# Reshaping an antibody Fv against an ACT domain-containing protein

The starting design was an antibody Fv lying across the β-sheet of an ACT domain-containing protein from Nitrososphaerota. All complexes were modeled, and the binding outcomes drawn from them are predictions, not measurements. Residues are numbered sequentially along each chain, without an antibody numbering scheme.

Target: MSRRRLLVRLSNSYEAVLKLLLFAKQGRISLRELHLKSDDDEISAEMVVEAPPEKVDWFVKKASGSPIVIECRSLE

Starting design: VH: EVQLQQSGPELVKPGASVKISCKASGYTDTRVFIHWVKQSHGKSLEWVGYTYASWRHTGYNQKFKSKATLTLDNSSRTAYMELRSLTSEDSAVYYCVRSYPALFFSKRDYWGQGTTLTVSS VL: DIKMTQSPSSMYASLGERVTITCKASQGIRNFLSWFQQKPGKSPKTLIYRATKLKDGVPSRFSGSGSGQDYSLTISSLEYEDMGIYYCLQTHELPATFGAGTKLELK

Predicted complex (target, then binder):
């Protein structure tokens, strides 16, 4: 179990936010904080999650592969 | 309007340390990255690392991890880069760069004016 | 580390000419590529981000293209103020890495 900080940029739509949350649910990621900010055609998200490192890595890969996720990065 | 003001040029002796500052103005959002970039002899550019204001998080290029320490004072909106054990190879122009809200360059990035460091023999 | 090979290292071009500068990455970088212009004695200036997106205030004669490993910056009609050194930067993986630069000079 580790606490990880993720930066996510999404298309500016409800569907993008919902899909991000579905990926977290599918990966059994414990979501601790989610801070969203809408700006023009994007939503930027600060996510704080708690999960084993392999599950976080799966989540980042899954999100990064989705066309409605512009960018997903894990910070140390 | 966002502006980045860097500290002035430094002339230092080998073995010393130096601390370069980068003061940001014209914004209040903490979702800001401050990057540092080294430019040797007016051509070669290298990414040193970043600080992230919201989480007080720092990331380094491994090449510079033993050379540089990056810090951020949110109250004064000033980022600092300390370079230690200086040699002539550290002589360069150092830039700070603001990125928002992306980790790296987006439509809202700004470059500081640069700080020239000369390490004299 | 991802290596960025930038071509040409220098070039001469005439006013009004179409100019193309290229960068090749050692692996796919998923359009996480930026282009910068630097004039003598000045800080670099961002022109293009995310491979194709023009930064606000940059003239429309600049455009970016490419995907995967291969990217280009194009100036559709060269102007006097476009002299300088152009750099690419990949930001797909850390450490972020720059190309070696292309010096653009007027004939």
């Amino acid at each position: 179990m580790s606490r990880r900080r993720l930066l996510v940029r999404l298309s500016n739509s409800y569907e993008a936010v919902l899909k991000l949350l579905l990926f977290a649910k599918q990966g059994r990621i414990s979501l601790r904080e989610l801070h969203l900010k809408s700006d023009d055609d994007e939503i930027s998200a600060e996510m704080v999650v708690e999960a084993p490192p392999e599950k976080v890595d799966w989540f980042v890969k899954k999100a990064s592969g989705s066309p409605i996720v512009i960018e997903c990065r894990s910070l140390e | 309007e966002v502006q980045l003001q860097q500290s002035g040029p430094e002339l230092v002796k080998p073995g010393a340390s130096v601390k370069i500052s980068c003061k940001a103005s014209g914004y209040t959002d903490t979702r800001v990255f401050i990057h540092w970039v080294k430019q040797s002899h007016g051509k070669s550019l290298e990414w040193v690392g970043y600080t992230y204001a919201s989480w007080r998080h720092t990331g380094y290029n491994q090449k510079f991890k033993s050379k540089a320490t990056l810090t951020l004072d949110n109250s004064s909106r000033t980022a600092y880069m300390e370079l230690r054990s200086l040699t002539s190879e550290d002589s360069a122009v150092y830039y700070c760069v603001r990125s928002y809200p992306a980790l790296f360059f987006s439509k809202r990035d700004y470059w500081g004016q640069g700080t020239t460091l000369t390490v004299s023999s | 580390d991802i290596k960025m090979t930038q071509s040409p290292s220098s070039m001469y071009a005439s006013l009004g000419e179409r100019v193309t500068i290229t960068c090749k990455a050692s692996q796919g970088i998923r359009n996480f590529l930026s282009w910068f212009q630097q004039k003598p004695g000045k800080s670099p200036k961002t022109l293009i981000y995310r491979a194709t997106k023009l930064k606000d205030g940059v003239p429309s004669r600049f455009s970016g293209s490419g995907s995967g490993q291969d990217y280009s910056l194009t100036i559709s009609s060269l102007e006097y103020e476009d002299m300088g050194i152009y750099y690419c930067l990949q930001t797909h993986e850390l450490p972020a890495t720059f190309g070696a630069g292309t010096k653009l000079e007027l004939k």

Heavy-chain Phe33, Tyr52 and Trp55 surrounded target Leu7, while heavy-chain Arg31, Tyr52 and Ser54 made polar contacts with target Glu46. CDR-H3 stretched from target Arg73 to the acidic loop spanning Asp39 to Glu42, and the light chain met target Glu71 and Arg73. Each variant was built on, and compared with, the best design so far, called the template.

## Heavy-chain R31M/R108K

R31M/R108K was predicted to bind better and became the template. In CDR-H1, Met31 gave up arginine's hydrogen bonds and its salt bridge to target Glu46, resting instead against target His35, Lys37 and Glu46. A neutral, flexible chain may suit this mixture of charges. In CDR-H3, Lys108 kept the salt bridge to target Asp39 but not Asp40. Neither substitution was tested alone.

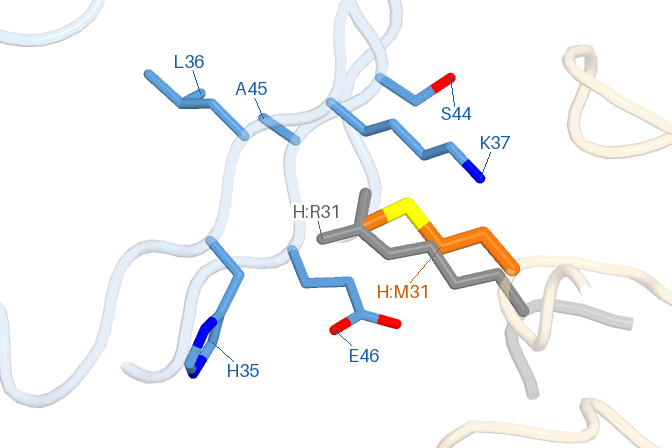
Heavy-chain R31M near target His35, Lys37 and Glu46, with the old side chain gray, the new one orange and target residues blue. Throughout, dashed lines are the polar contacts of just the one model drawn; the text counts only contacts that most of the models share.

## Heavy-chain Y100R/K107P

Y100R/K107P was expected to be a weaker binder. Replacing Tyr100, which lay against target Asp39, with arginine added salt bridges to target Asp39 and Glu42. However, Pro107 lost lysine's salt bridge to target Asp41 and may have constrained CDR-H3 unfavorably.

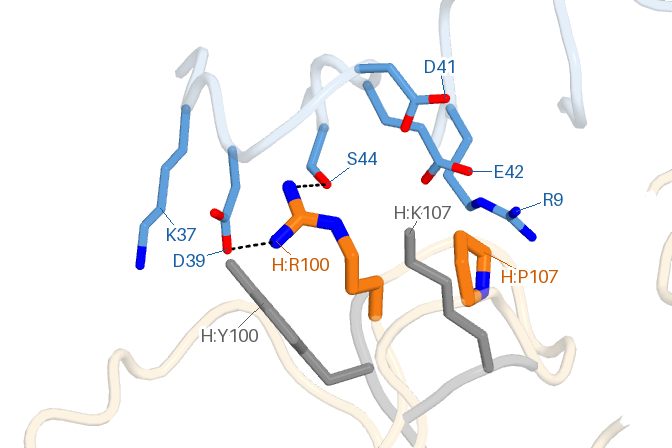
Heavy-chain Y100R/K107P with target Asp39, Asp41 and Glu42.

## Heavy-chain D29W/P101N/K108N and light-chain F32A

This variant was predicted to bind far worse. Heavy-chain Trp29 and Asn108 lost the salt bridges to target Lys37 and Asp39, respectively, and light-chain Ala32 no longer reached target Glu71. Heavy-chain Asn101 traded contact with target Arg9 for a backbone hydrogen bond to target Ser44, apparently too little compensation.

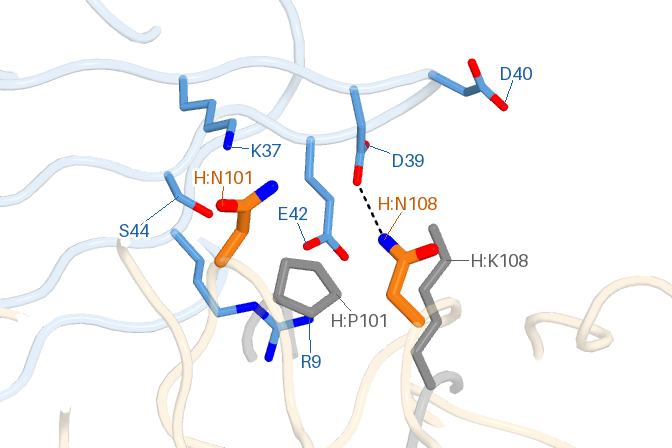
Heavy-chain P101N/K108N with target Arg9, Asp39 and Ser44.

## Heavy-chain D29S/F33I/L103F and light-chain H92Q

Together, these substitutions were predicted to be harmful. Heavy-chain Phe103 extended its contacts from target Arg73 to Leu7 and Leu75, but the smaller heavy-chain Ile33 largely withdrew from those leucines. Heavy-chain Ser29 replaced the salt bridge to target Lys37 with a hydrogen bond. Light-chain Gln92, like histidine, only grazed target Arg73.

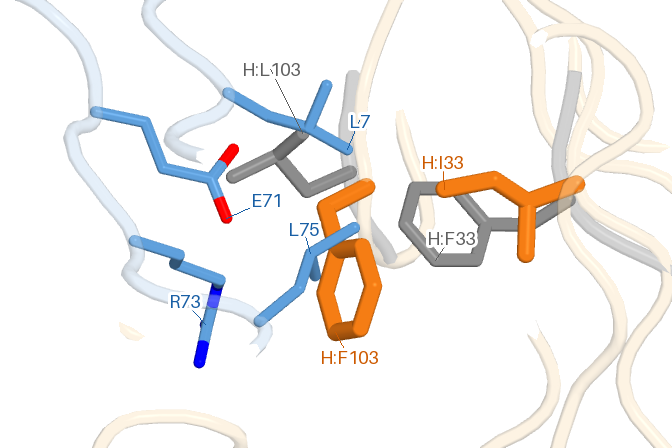
Heavy-chain L103F/F33I with target Leu7, Arg73 and Leu75.

## Heavy-chain F104I/S106T and light-chain F32L/T91K

The variant was predicted to bind worse. Light-chain Lys91 lost threonine's backbone hydrogen bond to target Arg73 and brought positive charge near target Arg9, a plausible source of repulsion. Light-chain Leu32 left target Glu71, while heavy-chain Ile104 and Thr106 lost contacts that were already marginal.

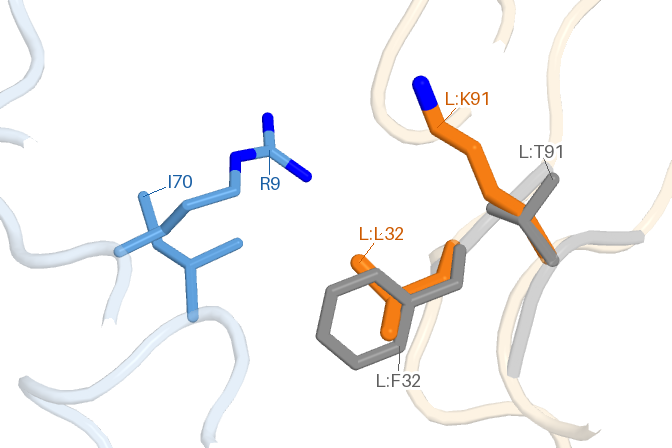
Light-chain F32L/T91K with target Arg9 and Ile70, the old binder superimposed on the new pose.

## Heavy-chain M31F/F104Q

A weaker binder was expected from M31F/F104Q. Phe31 exchanged contact with target His35 for Ser44, and heavy-chain Phe33 and Tyr52 lost touch with target Leu75. The rigid ring may have fitted less well than methionine, despite a new hydrogen bond from Gln104 to target Glu71.

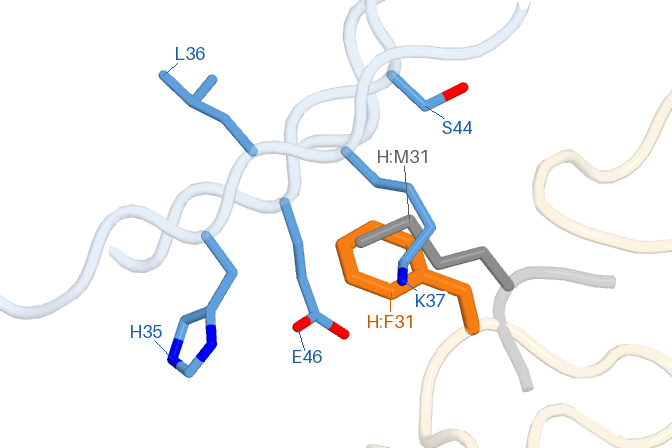
Heavy-chain M31F with target His35, Lys37, Ser44 and Glu46.

## Heavy-chain D29Y/W55Y/P101W/F104D

This combination was predicted to bind far worse. In CDR-H2, Trp55 had covered target Arg5, Leu6, Leu7, Glu46 and Leu75, whereas Tyr55 retained only Arg5. The salt bridge to target Lys37 disappeared with Tyr29, as did the hydrogen bond from heavy-chain Ser54 to target Glu46. These losses probably outweighed Trp101's broader contact and Asp104's salt bridge to target Arg9.

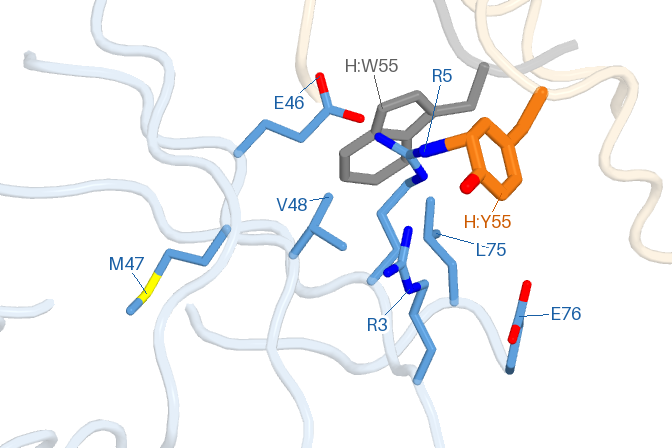
Heavy-chain W55Y with target Arg5, Glu46 and Leu75.

## Heavy-chain S54N/Y100F

Though conservative, S54N/Y100F was predicted to be harmful. Asn54 preserved the hydrogen bond to target Glu46, but Phe100 left target Asp39 and only brushed target Lys37. Heavy-chain Met31, Tyr52 and Trp55 also shed some contact, suggesting a looser fit.

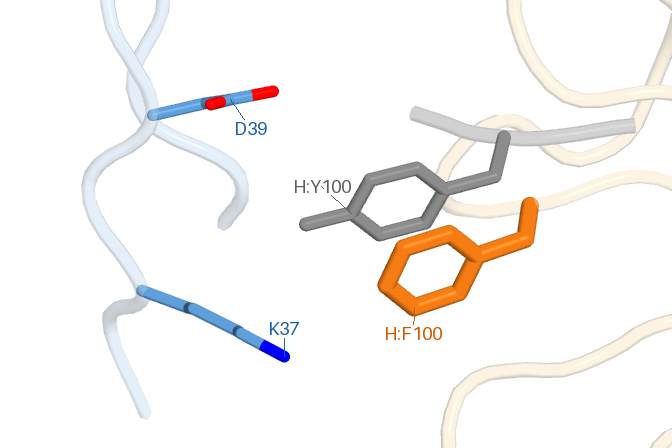
Heavy-chain Y100F with target Lys37 and Asp39.

## Heavy-chain D29E/L103M

D29E/L103M was predicted to be harmless but no improvement, so the template stayed. The longer Glu29 lost the salt bridge to target Lys37, while Met103 kept leucine's contact with target Arg73 and added Leu75. Loss and gain may have cancelled.

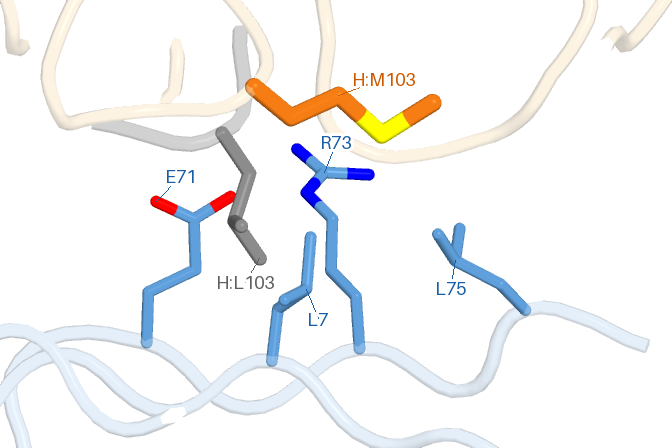
Heavy-chain L103M with target Arg73 and Leu75.

## Heavy-chain S54E/F104Y/S106D and light-chain T91I

This variant was expected to be a far weaker binder. Heavy-chain Glu54 replaced a hydrogen bond to target Glu46 with a close approach of negative charges, and heavy-chain Asp106 similarly faced target Glu42. Repulsion probably outweighed heavy-chain Tyr104's new contacts with target Arg9 and Glu71. Light-chain Ile91 retained its backbone hydrogen bond to target Arg73.

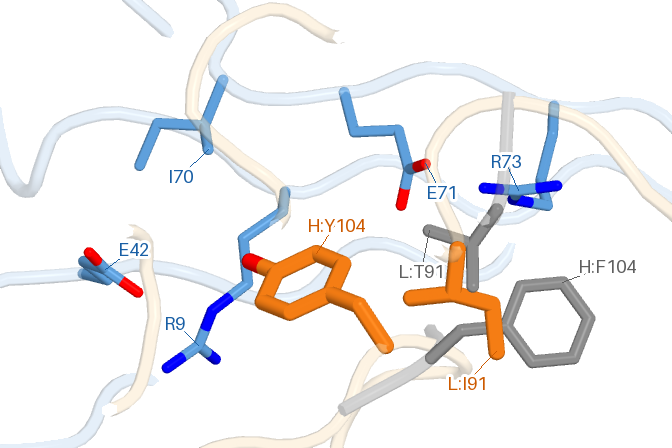
Heavy-chain F104Y and light-chain T91I with target Arg9, Glu71 and Arg73.

## Heavy-chain Y100D/A102P

Y100D/A102P was predicted to bind better and was carried forward. Ala102 had touched only target Arg9, whereas Pro102 nestled among target Leu7, Arg9, Glu71 and Arg73. Its ring plausibly filled space and stiffened CDR-H3. Asp100 sat near the like-charged target Asp39, making proline the likelier contributor, although this was not isolated.

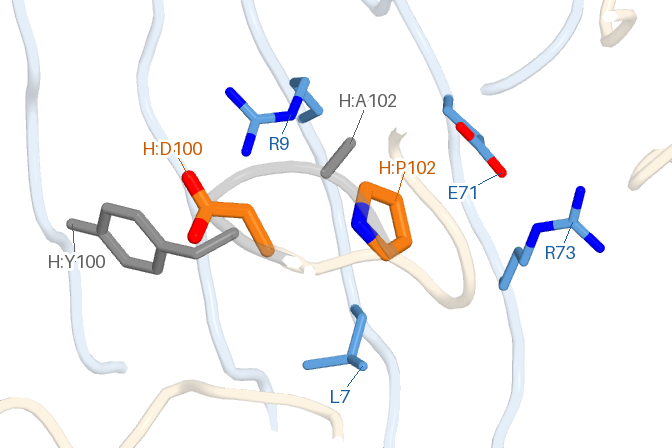
Heavy-chain A102P/Y100D with target Leu7, Arg9, Glu71 and Arg73, the old binder superimposed on the new pose.

## Heavy-chain S99T/D100R

S99T/D100R was predicted to bind about as well as the template and was not retained. Arg100 turned the like-charge encounter with target Asp39 into a salt bridge, but approached positive target Arg9 and Lys37, perhaps offsetting the benefit. Position 99 made no lasting contact with either side chain.

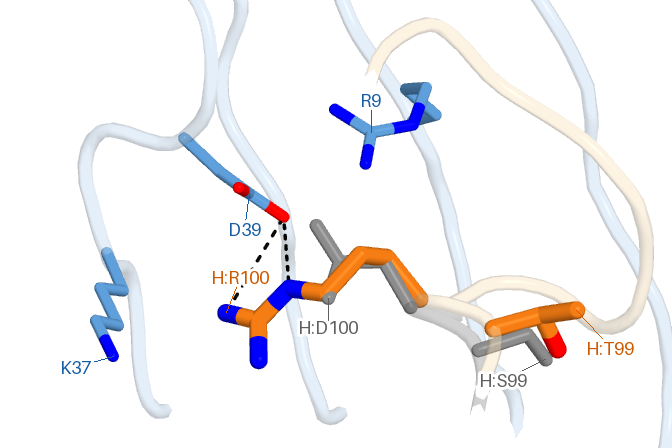
Heavy-chain D100R/S99T with target Arg9, Lys37 and Asp39.

## Heavy-chain M31L/Y50N and light-chain F32L/H92E

These substitutions were predicted to be harmful as a group. Branched heavy-chain Leu31 lacked methionine's contacts with target His35 and Ser44, and heavy-chain Asn50 lost a faint contact with target Leu75. Light-chain Leu32 and Glu92 preserved the interactions with target Glu71 and Arg73, so reduced heavy-chain coverage was a plausible cause.

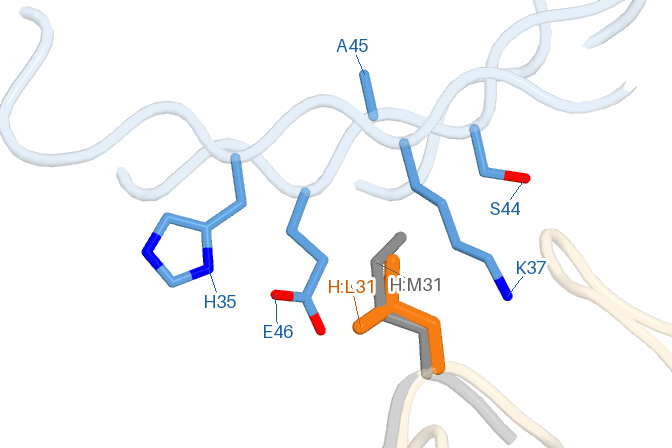
Heavy-chain M31L with target His35, Lys37, Ser44 and Glu46.

## Heavy-chain S99T/D100R/F104D/S106G

This variant was expected to be a stronger binder and became the template. Unlike Asp100, Arg100 formed salt bridges with target Asp39, Asp41 and Glu42, while lying against target Arg9. Because S99T/D100R alone had made little difference, the gain seemed to require adding F104D/S106G. Their own contacts did not explain it: Asp104 approached like-charged target Glu42, and Gly106, like Thr99, made no stable contact. They may have let CDR-H3 position the arginine better.

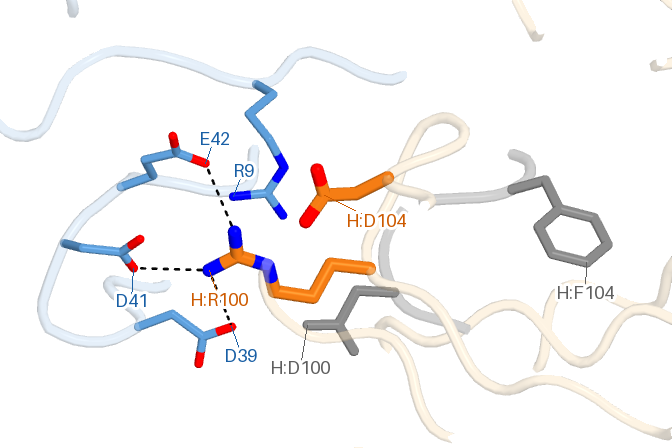
Heavy-chain D100R/F104D with target Arg9, Asp39, Asp41 and Glu42.

## Heavy-chain R100T/L103F/D104T and light-chain H92L

The variant was predicted to bind worse. Heavy-chain Thr100 exchanged the acidic-loop salt bridges for a hydrogen bond to target Arg9, a loss apparently not repaid by heavy-chain Thr104 bonding to target Glu71. Heavy-chain Phe103 and light-chain Leu92 maintained the existing contacts with target Arg73.

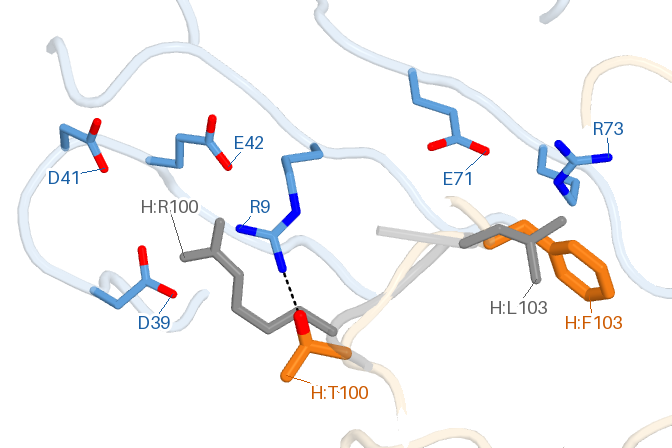
Heavy-chain R100T/L103F with target Arg9, Asp39, Asp41, Glu42 and Arg73.

## Heavy-chain Y52F/R100K

Y52F/R100K was predicted to bind far worse. Without a hydroxyl, Phe52 lost the hydrogen bond to target Glu46, along with contact to target Leu75, although heavy-chain Trp55 gained a bond to that glutamate. Lys100 bridged only to target Asp39, probably because its compact amino group could not span the loop like arginine's guanidinium. Either substitution could have contributed.

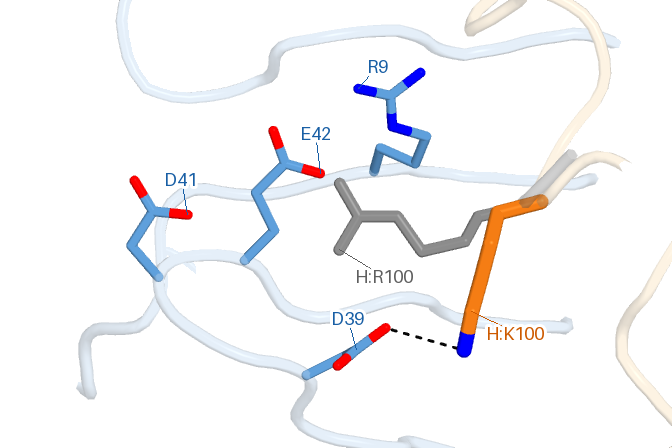
Heavy-chain R100K with target Arg9, Asp39, Asp41 and Glu42.

## The final design and what the target favors

The best design carried heavy-chain R31M/S99T/Y100R/A102P/F104D/S106G/R108K and an unchanged light chain. It was predicted to bind far better than the starting design, with a confidently modeled interface.

Final design: VH: EVQLQQSGPELVKPGASVKISCKASGYTDTMVFIHWVKQSHGKSLEWVGYTYASWRHTGYNQKFKSKATLTLDNSSRTAYMELRSLTSEDSAVYYCVRTRPPLDFGKKDYWGQGTTLTVSS VL: DIKMTQSPSSMYASLGERVTITCKASQGIRNFLSWFQQKPGKSPKTLIYRATKLKDGVPSRFSGSGSGQDYSLTISSLEYEDMGIYYCLQTHELPATFGAGTKLELK

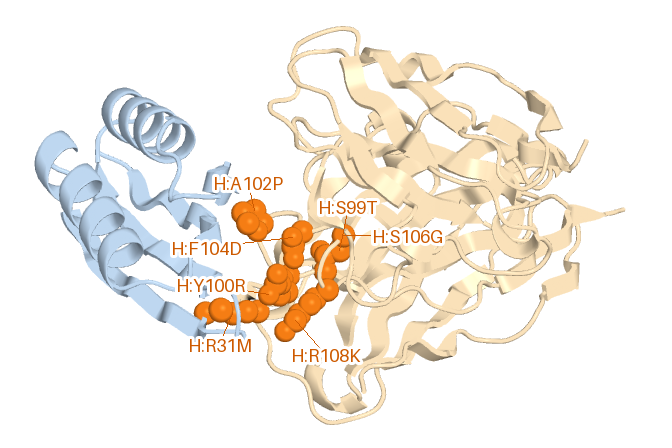
The final complex, with the target pale blue, the binder pale orange and side chains that differ from the start as orange spheres.

Because substitutions always came in groups, individual preferences remain inferences. The predictions favored aromatic cover over target Leu7 and Leu75 from heavy-chain Phe33, Tyr52 and Trp55, with neutral hydrogen-bond donors at heavy-chain positions 52 and 54 facing target Glu46. Flexible methionine suited heavy-chain position 31, and proline at 102 fitted between target Leu7, Arg9, Glu71 and Arg73.

At the target's acidic loop, the predictions favored heavy-chain Arg100, but only with suitable neighbors in CDR-H3, and retained Lys107 and Lys108. Heavy-chain Asp29 paired with target Lys37, while light-chain Phe32 and the backbone at light-chain positions 91 and 92 held target Glu71 and Arg73. The modeled results argued against shrinking the central aromatics, stripping positive charge from CDR-H3, placing an acid beside target Glu46, or directing a light-chain lysine toward target Arg9.